Side-chain changes in a nanobody against ribosomal protein S6

The surface covered by the binder lay on the β-strands and adjoining loops of ribosomal protein S6 from Glaucocystis. All structures and binding outcomes described here were computed rather than measured.

Target sequence: MSITTLKKLQNLNDYETVYILKPDLTASSIMEDIQKYQSLLLEKGADKFIIQNRGKCELVNPVNKFTYGVYVQMNYKAEGKIISLLEKALRLNENVLRFLTIKK

Starting nanobody sequence: QVQLVETGGGLVQAGGSLRLSCATSGFTFGLNSKGWYRQAPGKERELVASISSGGSTNYADSVKGRFTISRDNAKNTISLEMNSLKPDDTAVYYCNIRHELLGVFTNWGQGTQVTVSS

Predicted structure:
């Protein structure tokens, strides 16, 4: 069995990452952030993306005085080890108020 | 997006009872709590009662002992039994689903009016 065949047998898990963006971002800024995270995951072998901008949602408790945020849901298949890279990127982005990843 | 339909409101005398019902359909958060909220004219919307994904309930102090929240996960319904109603309970009542970890609400429905006459 070749090295290429072994790489094709990698186990991908189903993940859902939700992130909440600042409500005052332009549509283009929102798209840039969405594309950034999708590209990060694509470079690391993720696939089968479904990305939904669910619009503004109300926060139960304000974050930095924001009471609303833009709810983005990203469903994808990926190796578990790349989730830490994604979440590090989300933590460093000042536009991201909150995020959560759930393994499905 | 989720559909939320509140029913069961109406006009009732002080001391009376009502049972509110909320039908939910469509998108829901995986880990969620379900709740009833109310908003009187000129006031902010406030939590009345909630039930966590694990079944734990929480009540506002103003309604403890008088209101009971329940849910039926198989039917996707949330109920609020309201007893010993007071004029101060007059408000539009809304159900909502909240993400337990992210702390966000779903879109809001139209609500159901509860009016308690003295």
């Amino acid at each position: 069995m070749s090295i290429t065949t072994l790489k094709k047998l990698q186990n991908l898990n189903d993940y859902e990452t939700v992130y909440i963006l600042k409500p005052d971002l332009t549509a283009s800024s929102i798209m840039e952030d969405i594309q950034k995270y999708q590209s990060l995951l694509l470079e690391k072998g993720a696939d089968k993306f479904i990305i939904q901008n669910r619009g503004k949602c109300e926060l139960v408790n304000p974050v930095n005085k924001f009471t609303y945020g833009v709810y983005v849901q990203m469903n994808y298949k990926a190796e578990g080890k790349i989730i830490s890279l994604l979440e590090k990127a989300l933590r460093l982005n000042e536009n991201v108020l909150r995020f959560l990843t759930i393994k499905k | 997006q989720v559909q939320l339909v509140e029913t069961g409101g109406g006009l009732v005398q002080a001391g009376g009872s009502l049972r509110l019902s909320c039908a939910t359909s469509g998108f829901t958060f995986g880990l969620n709590s379900k709740g009833w909220y109310r908003q009187a004219p000129g006031k902010e919307r406030e939590l009345v009662a909630s039930i966590s994904s694990g079944g734990s309930t929480n009540y506002a102090d103003s309604v403890k002992g008088r209101f009971t929240i329940s849910r039926d996960n198989a039917k996707n319904t949330i109920s609020l039994e309201m007893n010993s109603l007071k004029p101060d309970d007059t408000a539009v009542y809304y159900c909502n689903i909240r993400h337990e970890l992210l702390g966000v609400f779903t879109n809001w429905g139209q609500g159901t009016q509860v009016t308690v006459s003295s």

Residues are numbered sequentially along each chain and belong to the binder unless assigned to the target. Each mutant was built on and compared with the running best, initially the starting nanobody, which could not be placed reliably on the target. Changes were carried forward only where stated.

The first mutant combined F27S in the CDR1 loop with G103F in the CDR3 loop, at positions with no established contacts. Against the running best, the pair was predicted to give a poorer binder. Its placement stayed uncertain, and the effects of removing one ring and adding another could not be separated.

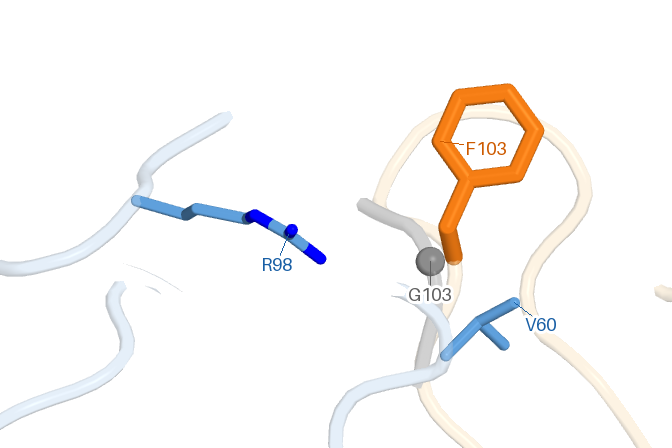
G103F near target V60 and R98, with the old side chain in gray, the new one in orange and target residues in blue. The close-ups each come from a single predicted structure, whose polar contacts are dashed; the text goes by what most predictions agree on, which may be fewer bonds.

F29S and V104P replaced two hydrophobic residues, in CDR1 and CDR3, whose partners were unknown. Their computed effect on binding was a reduction. Proline restricts the backbone and removes a hydrogen-bond donor, but no dependable structure showed whether this mattered.

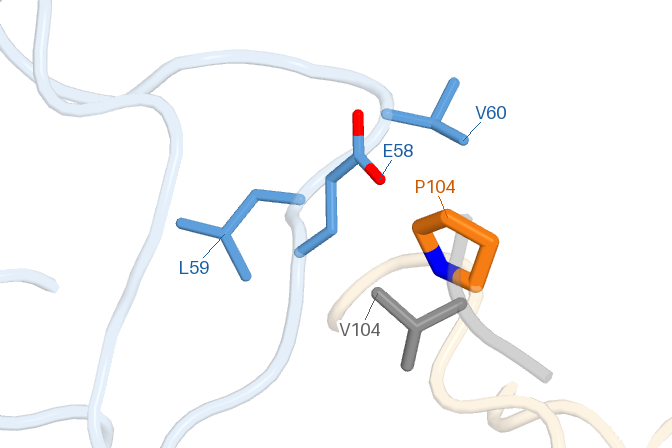
V104P near target E58, L59 and V60, with the old binder overlaid on the new pose.

F29M and F105W exchanged phenylalanines in CDR1 and CDR3 for a flexible chain and a larger ring. According to the structural model, they decreased binding. There were no reliable contacts to explain why.

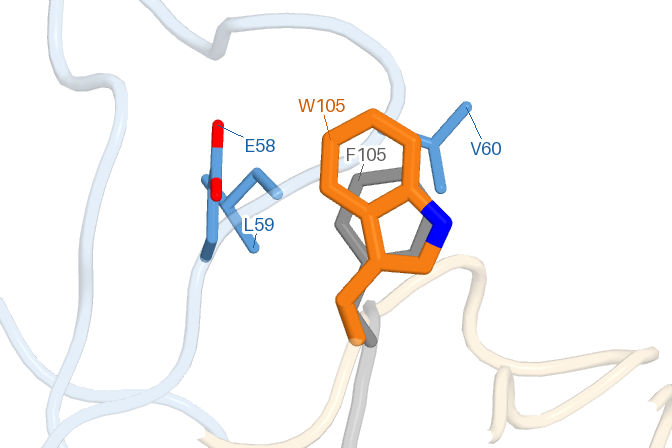
F105W beside target E58, L59 and V60.

L102G and G103R removed a hydrophobic side chain from CDR3 and put a positive charge next to the vacancy. Predicted binding deteriorated. The complex remained ill defined, and either change could have been responsible.

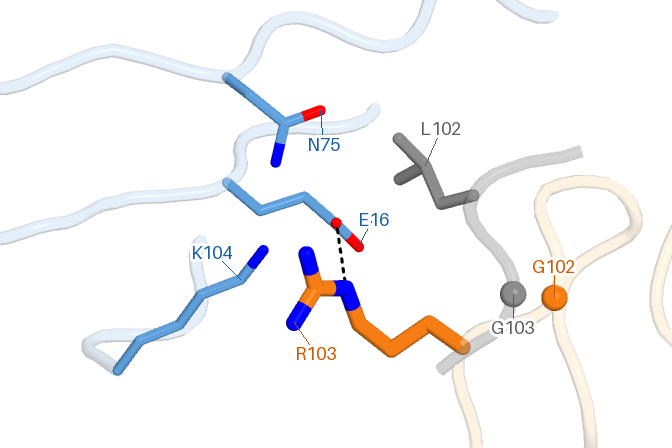
L102G and G103R with target E16, N75 and K104, the old binder overlaid on the new pose.

F27Y added only a hydroxyl to a CDR1 ring. It was predicted to leave the nanobody a poorer binder. The phenylalanine may have suited a nonpolar setting, although its surroundings were unresolved.

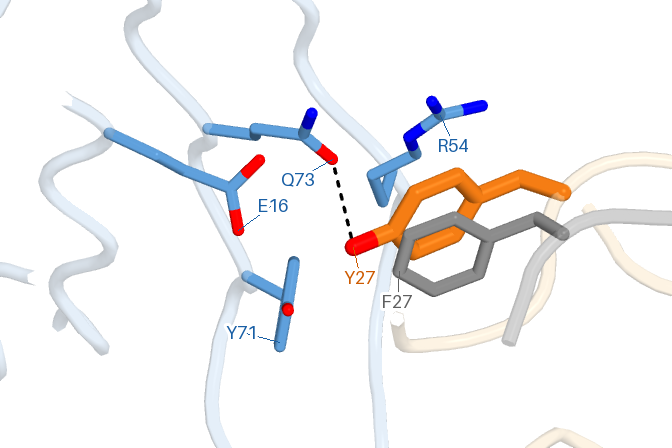
F27Y near target E16, R54, Y71 and Q73.

L102S swapped a CDR3 leucine for a small polar residue. The modelled effect was weaker binding. This suggested a use for hydrophobic bulk here, though no partner could be assigned.

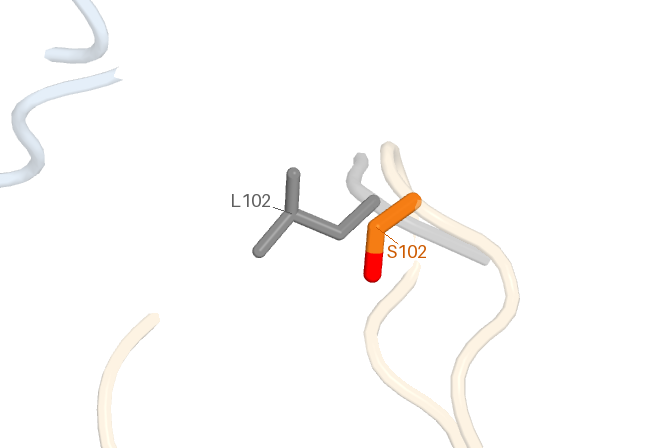
L102S, with the old binder overlaid on the new pose and no target residue close enough to draw.

F27R brought a charge into CDR1, while L101F enlarged another CDR3 leucine. In the model, the pair decreased binding. Without a trustworthy placement, the cause stayed open.

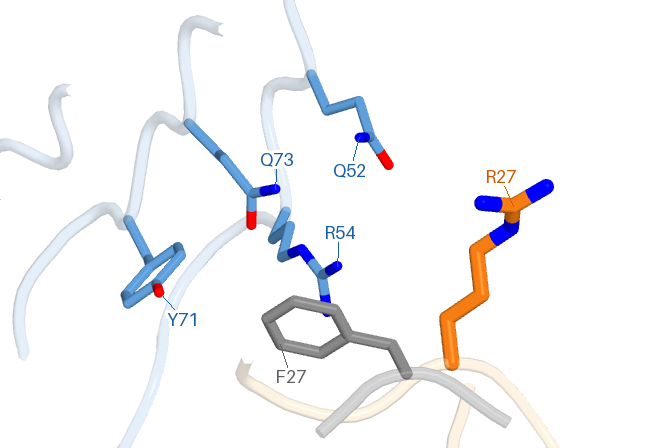
F27R near target Q52, R54, Y71 and Q73.

F27L and L102T substituted an aliphatic chain in CDR1 and a short, polar, branched one in CDR3. Computed binding fell. That agreed with the result for L102S, but the two changes were confounded and their contacts uncertain.

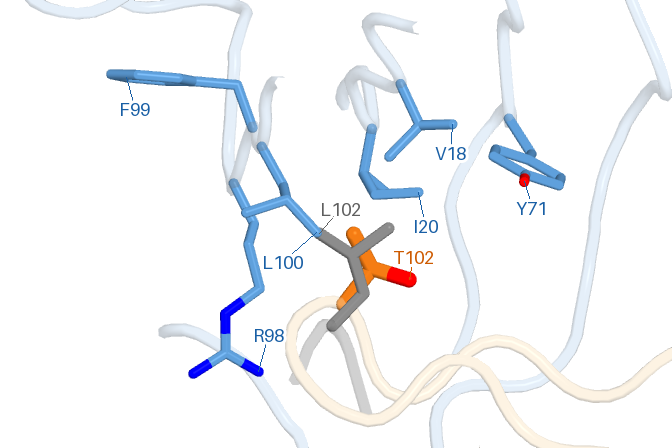
L102T with target V18, I20, Y71, R98, F99 and L100.

F29I kept this CDR1 position hydrophobic but traded its ring for a branched chain. The prediction was a poorer binder, still without a settled orientation. Hydrophobicity alone apparently did not satisfy the position.

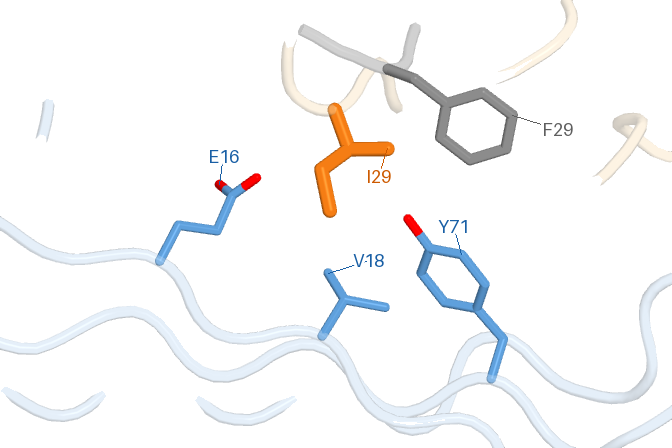
F29I near target E16, V18 and Y71.

K34R preserved a positive charge in CDR1, and T106D added a negative one to CDR3. Their expected effect on binding was a reduction, for which the uncertain structure offered no explanation.

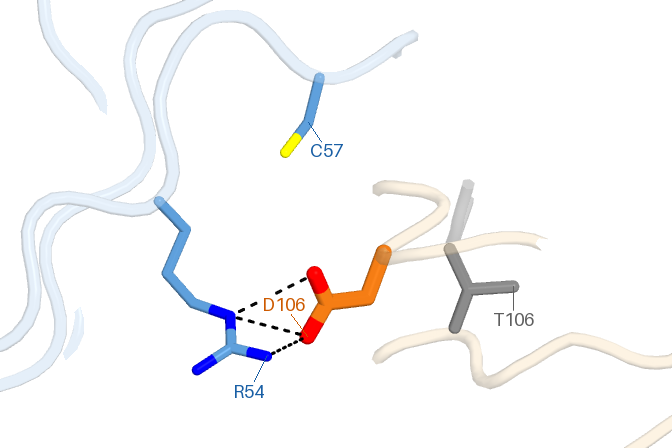
T106D beside target R54 and C57.

G103W put the largest side chain in place of a CDR3 glycine. According to the model, binding was essentially unaffected, and the starting nanobody remained the running best. Bulk seemed tolerated here but did not settle the placement.

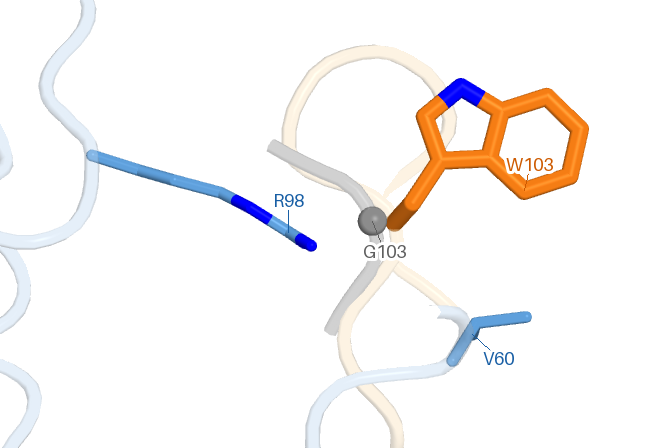
G103W near target V60 and R98.

L101R and V104L introduced a charge and lengthened a hydrophobic side chain, both in CDR3. Predicted binding remained comparable, and the pair was not kept. With contacts still undefined, two neutral changes could not be distinguished from two that cancelled.

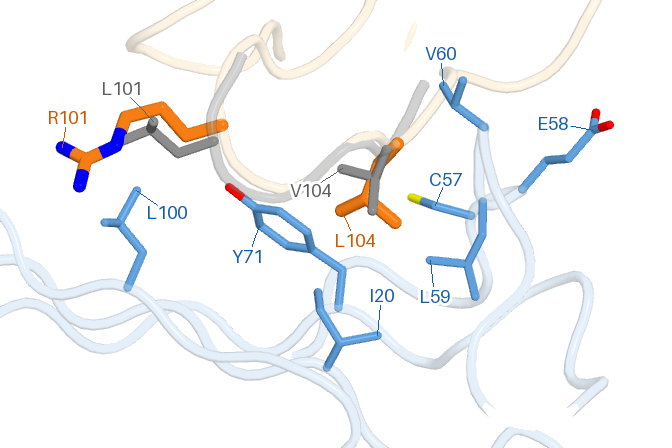
L101R and V104L with target I20, C57, E58, L59, V60, Y71 and L100.

L31H in CDR1 and R98Y in CDR3 replaced a leucine and an arginine, neither with known partners, by polar rings. The pair was predicted to make a better binder and became the running best. The nanobody now adopted a credible position, with Y98 resting against target V60 and H31 grazing target I102. A tyrosine ring plausibly suited the nonpolar valine better than a charged arginine did, although neither change was tested alone.

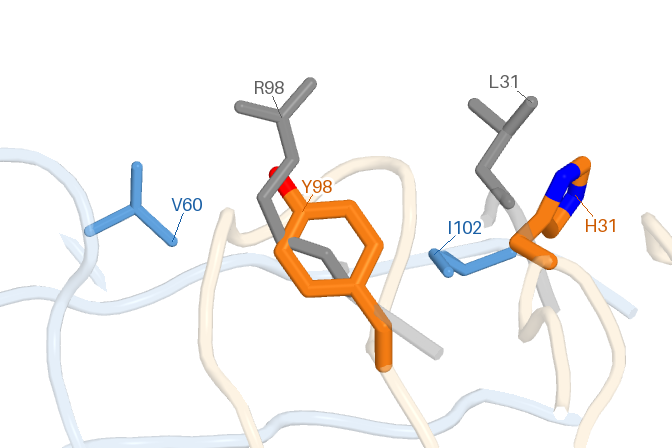
R98Y and L31H with target V60 and I102.

F105Q altered a CDR3 residue whose ring lay against target E58 and V60 and whose backbone was hydrogen-bonded to that of E58. The computed effect on binding was a reduction. The nanobody could no longer be placed with confidence, suggesting that a flexible polar amide could not replace the ring in holding CDR3 against the target strand.

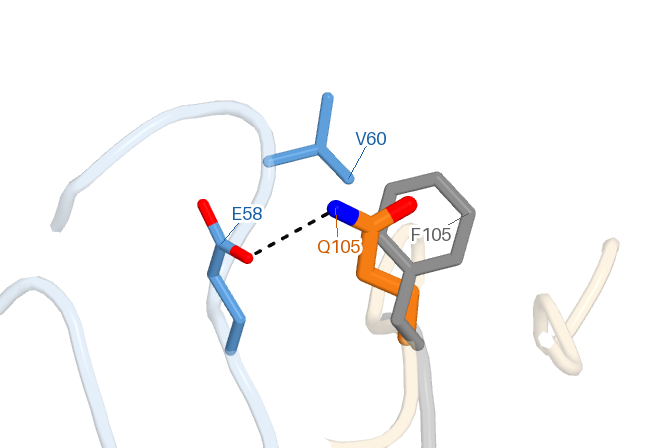
F105Q beside target E58 and V60.

G30S added a small hydroxyl-bearing side chain at a CDR1 position with no persistent target contact. According to the structural model, it greatly increased binding, and it was carried forward. S30 hydrogen-bonded to target E16 through both backbone and side chain. Nearby, the T28 backbone gained hydrogen bonds to target R54 and Q73, and H31 settled onto target I102, while packing of V2 against target R54 and of F29 against target Y71 was lost. Serine probably favored a loop shape that presented the CDR1 backbone to this polar patch.

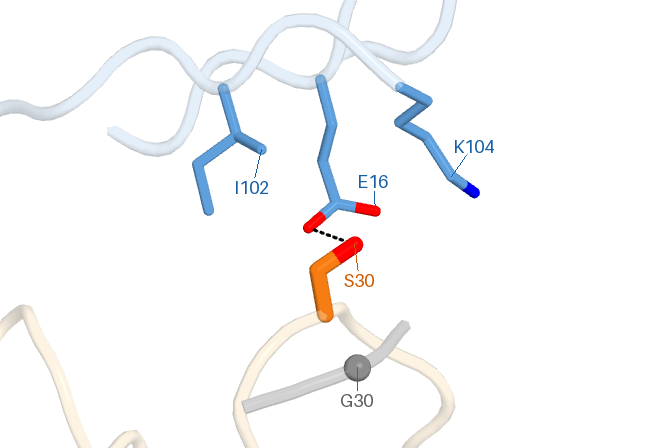
G30S with target E16, I102 and K104.

Y98F and L102I were conservative changes in CDR3. Y98 had touched target V60, while L102 had nestled among target V18, R98, F99 and L100, with a backbone hydrogen bond to that arginine. Predicted binding deteriorated. F98 still met target V60, and I102 kept most of the leucine's contacts but exchanged target L100 for I20. The backbone hydrogen bond between N107 and target K56 also disappeared. Branching closer to the backbone may have shifted the loop, though the missing tyrosine hydroxyl could also have contributed.

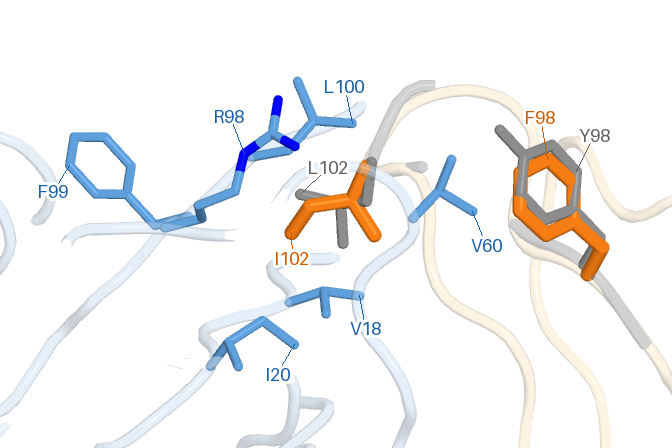
L102I and Y98F with target V18, I20, V60, R98, F99 and L100.

F105H put a smaller, more polar ring in place of the one covering target E58 and V60. It was predicted to leave a poorer binder than the running best. H105 retained the backbone bond to target E58 but lost both packing contacts. Q1 also parted from target G55, and N107 lost its backbone bond to target K56. Together with F105Q, this suggested that backbone pairing needed support from a substantial nonpolar side chain.

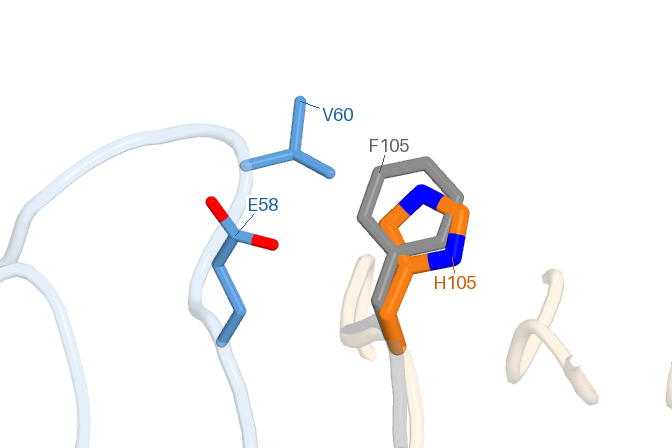
F105H beside target E58 and V60.

F29G removed a CDR1 ring that, in the running best, only brushed target E16, R54, Y71 and Q73. Its computed effect on binding was a large improvement, and it was kept. G29 lightly touched target E16 and Q73. The side-chain bond from S30 to target E16 was lost, as was packing of Q1 on target G55 and of F105 on target E58, so the contacts did not explain the gain. Glycine may have allowed a backbone shape less accessible to phenylalanine, serine, methionine or isoleucine. The last three, however, were tried only in the starting nanobody, and only isoleucine alone.

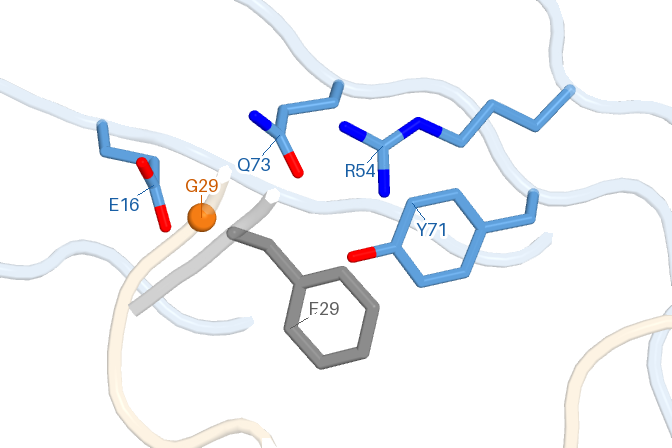
F29G near target E16, R54, Y71 and Q73.

The best design overall carried F29G, G30S, L31H and R98Y. It was predicted to bind far better than the starting nanobody, through a confidently modelled interface.

Final nanobody sequence: QVQLVETGGGLVQAGGSLRLSCATSGFTGSHNSKGWYRQAPGKERELVASISSGGSTNYADSVKGRFTISRDNAKNTISLEMNSLKPDDTAVYYCNIYHELLGVFTNWGQGTQVTVSS

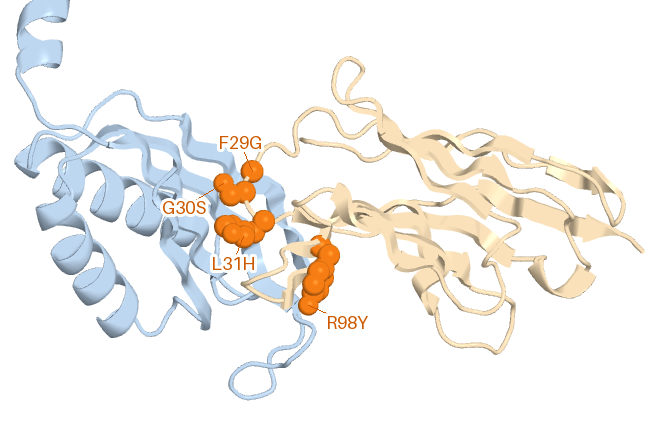
The whole final complex, with the target in pale blue, the binder in pale orange and side chains that differ from the start as orange spheres.

The predictions favored a binder whose CDR3 paired with a target strand, backbone to backbone, joining G103, F105 and N107 to target V60, E58 and K56, respectively. Largely nonpolar side chains flanked this pairing. The rings of Y98 and F105 covered target V60, V104 met target C57, L59 and Y71, L101 lay on target L100, and L102 occupied the patch around target V18, F99 and L100. From the framework, V2 rested on target R54, while R45 formed a salt bridge and W108 a hydrogen bond with target E58.

In CDR1, the predictions favored glycine at 29 beside serine at 30, with the backbones of T28 and S30 bonding to the polar patch of target R54, Q73 and E16, and H31 lying on target I102. They argued against polar replacements for F105 and against shrinking L102. They also favored leaving F27 alone and, less certainly, avoiding isoleucine at 102 and proline at 104, each of which was tried only alongside another change.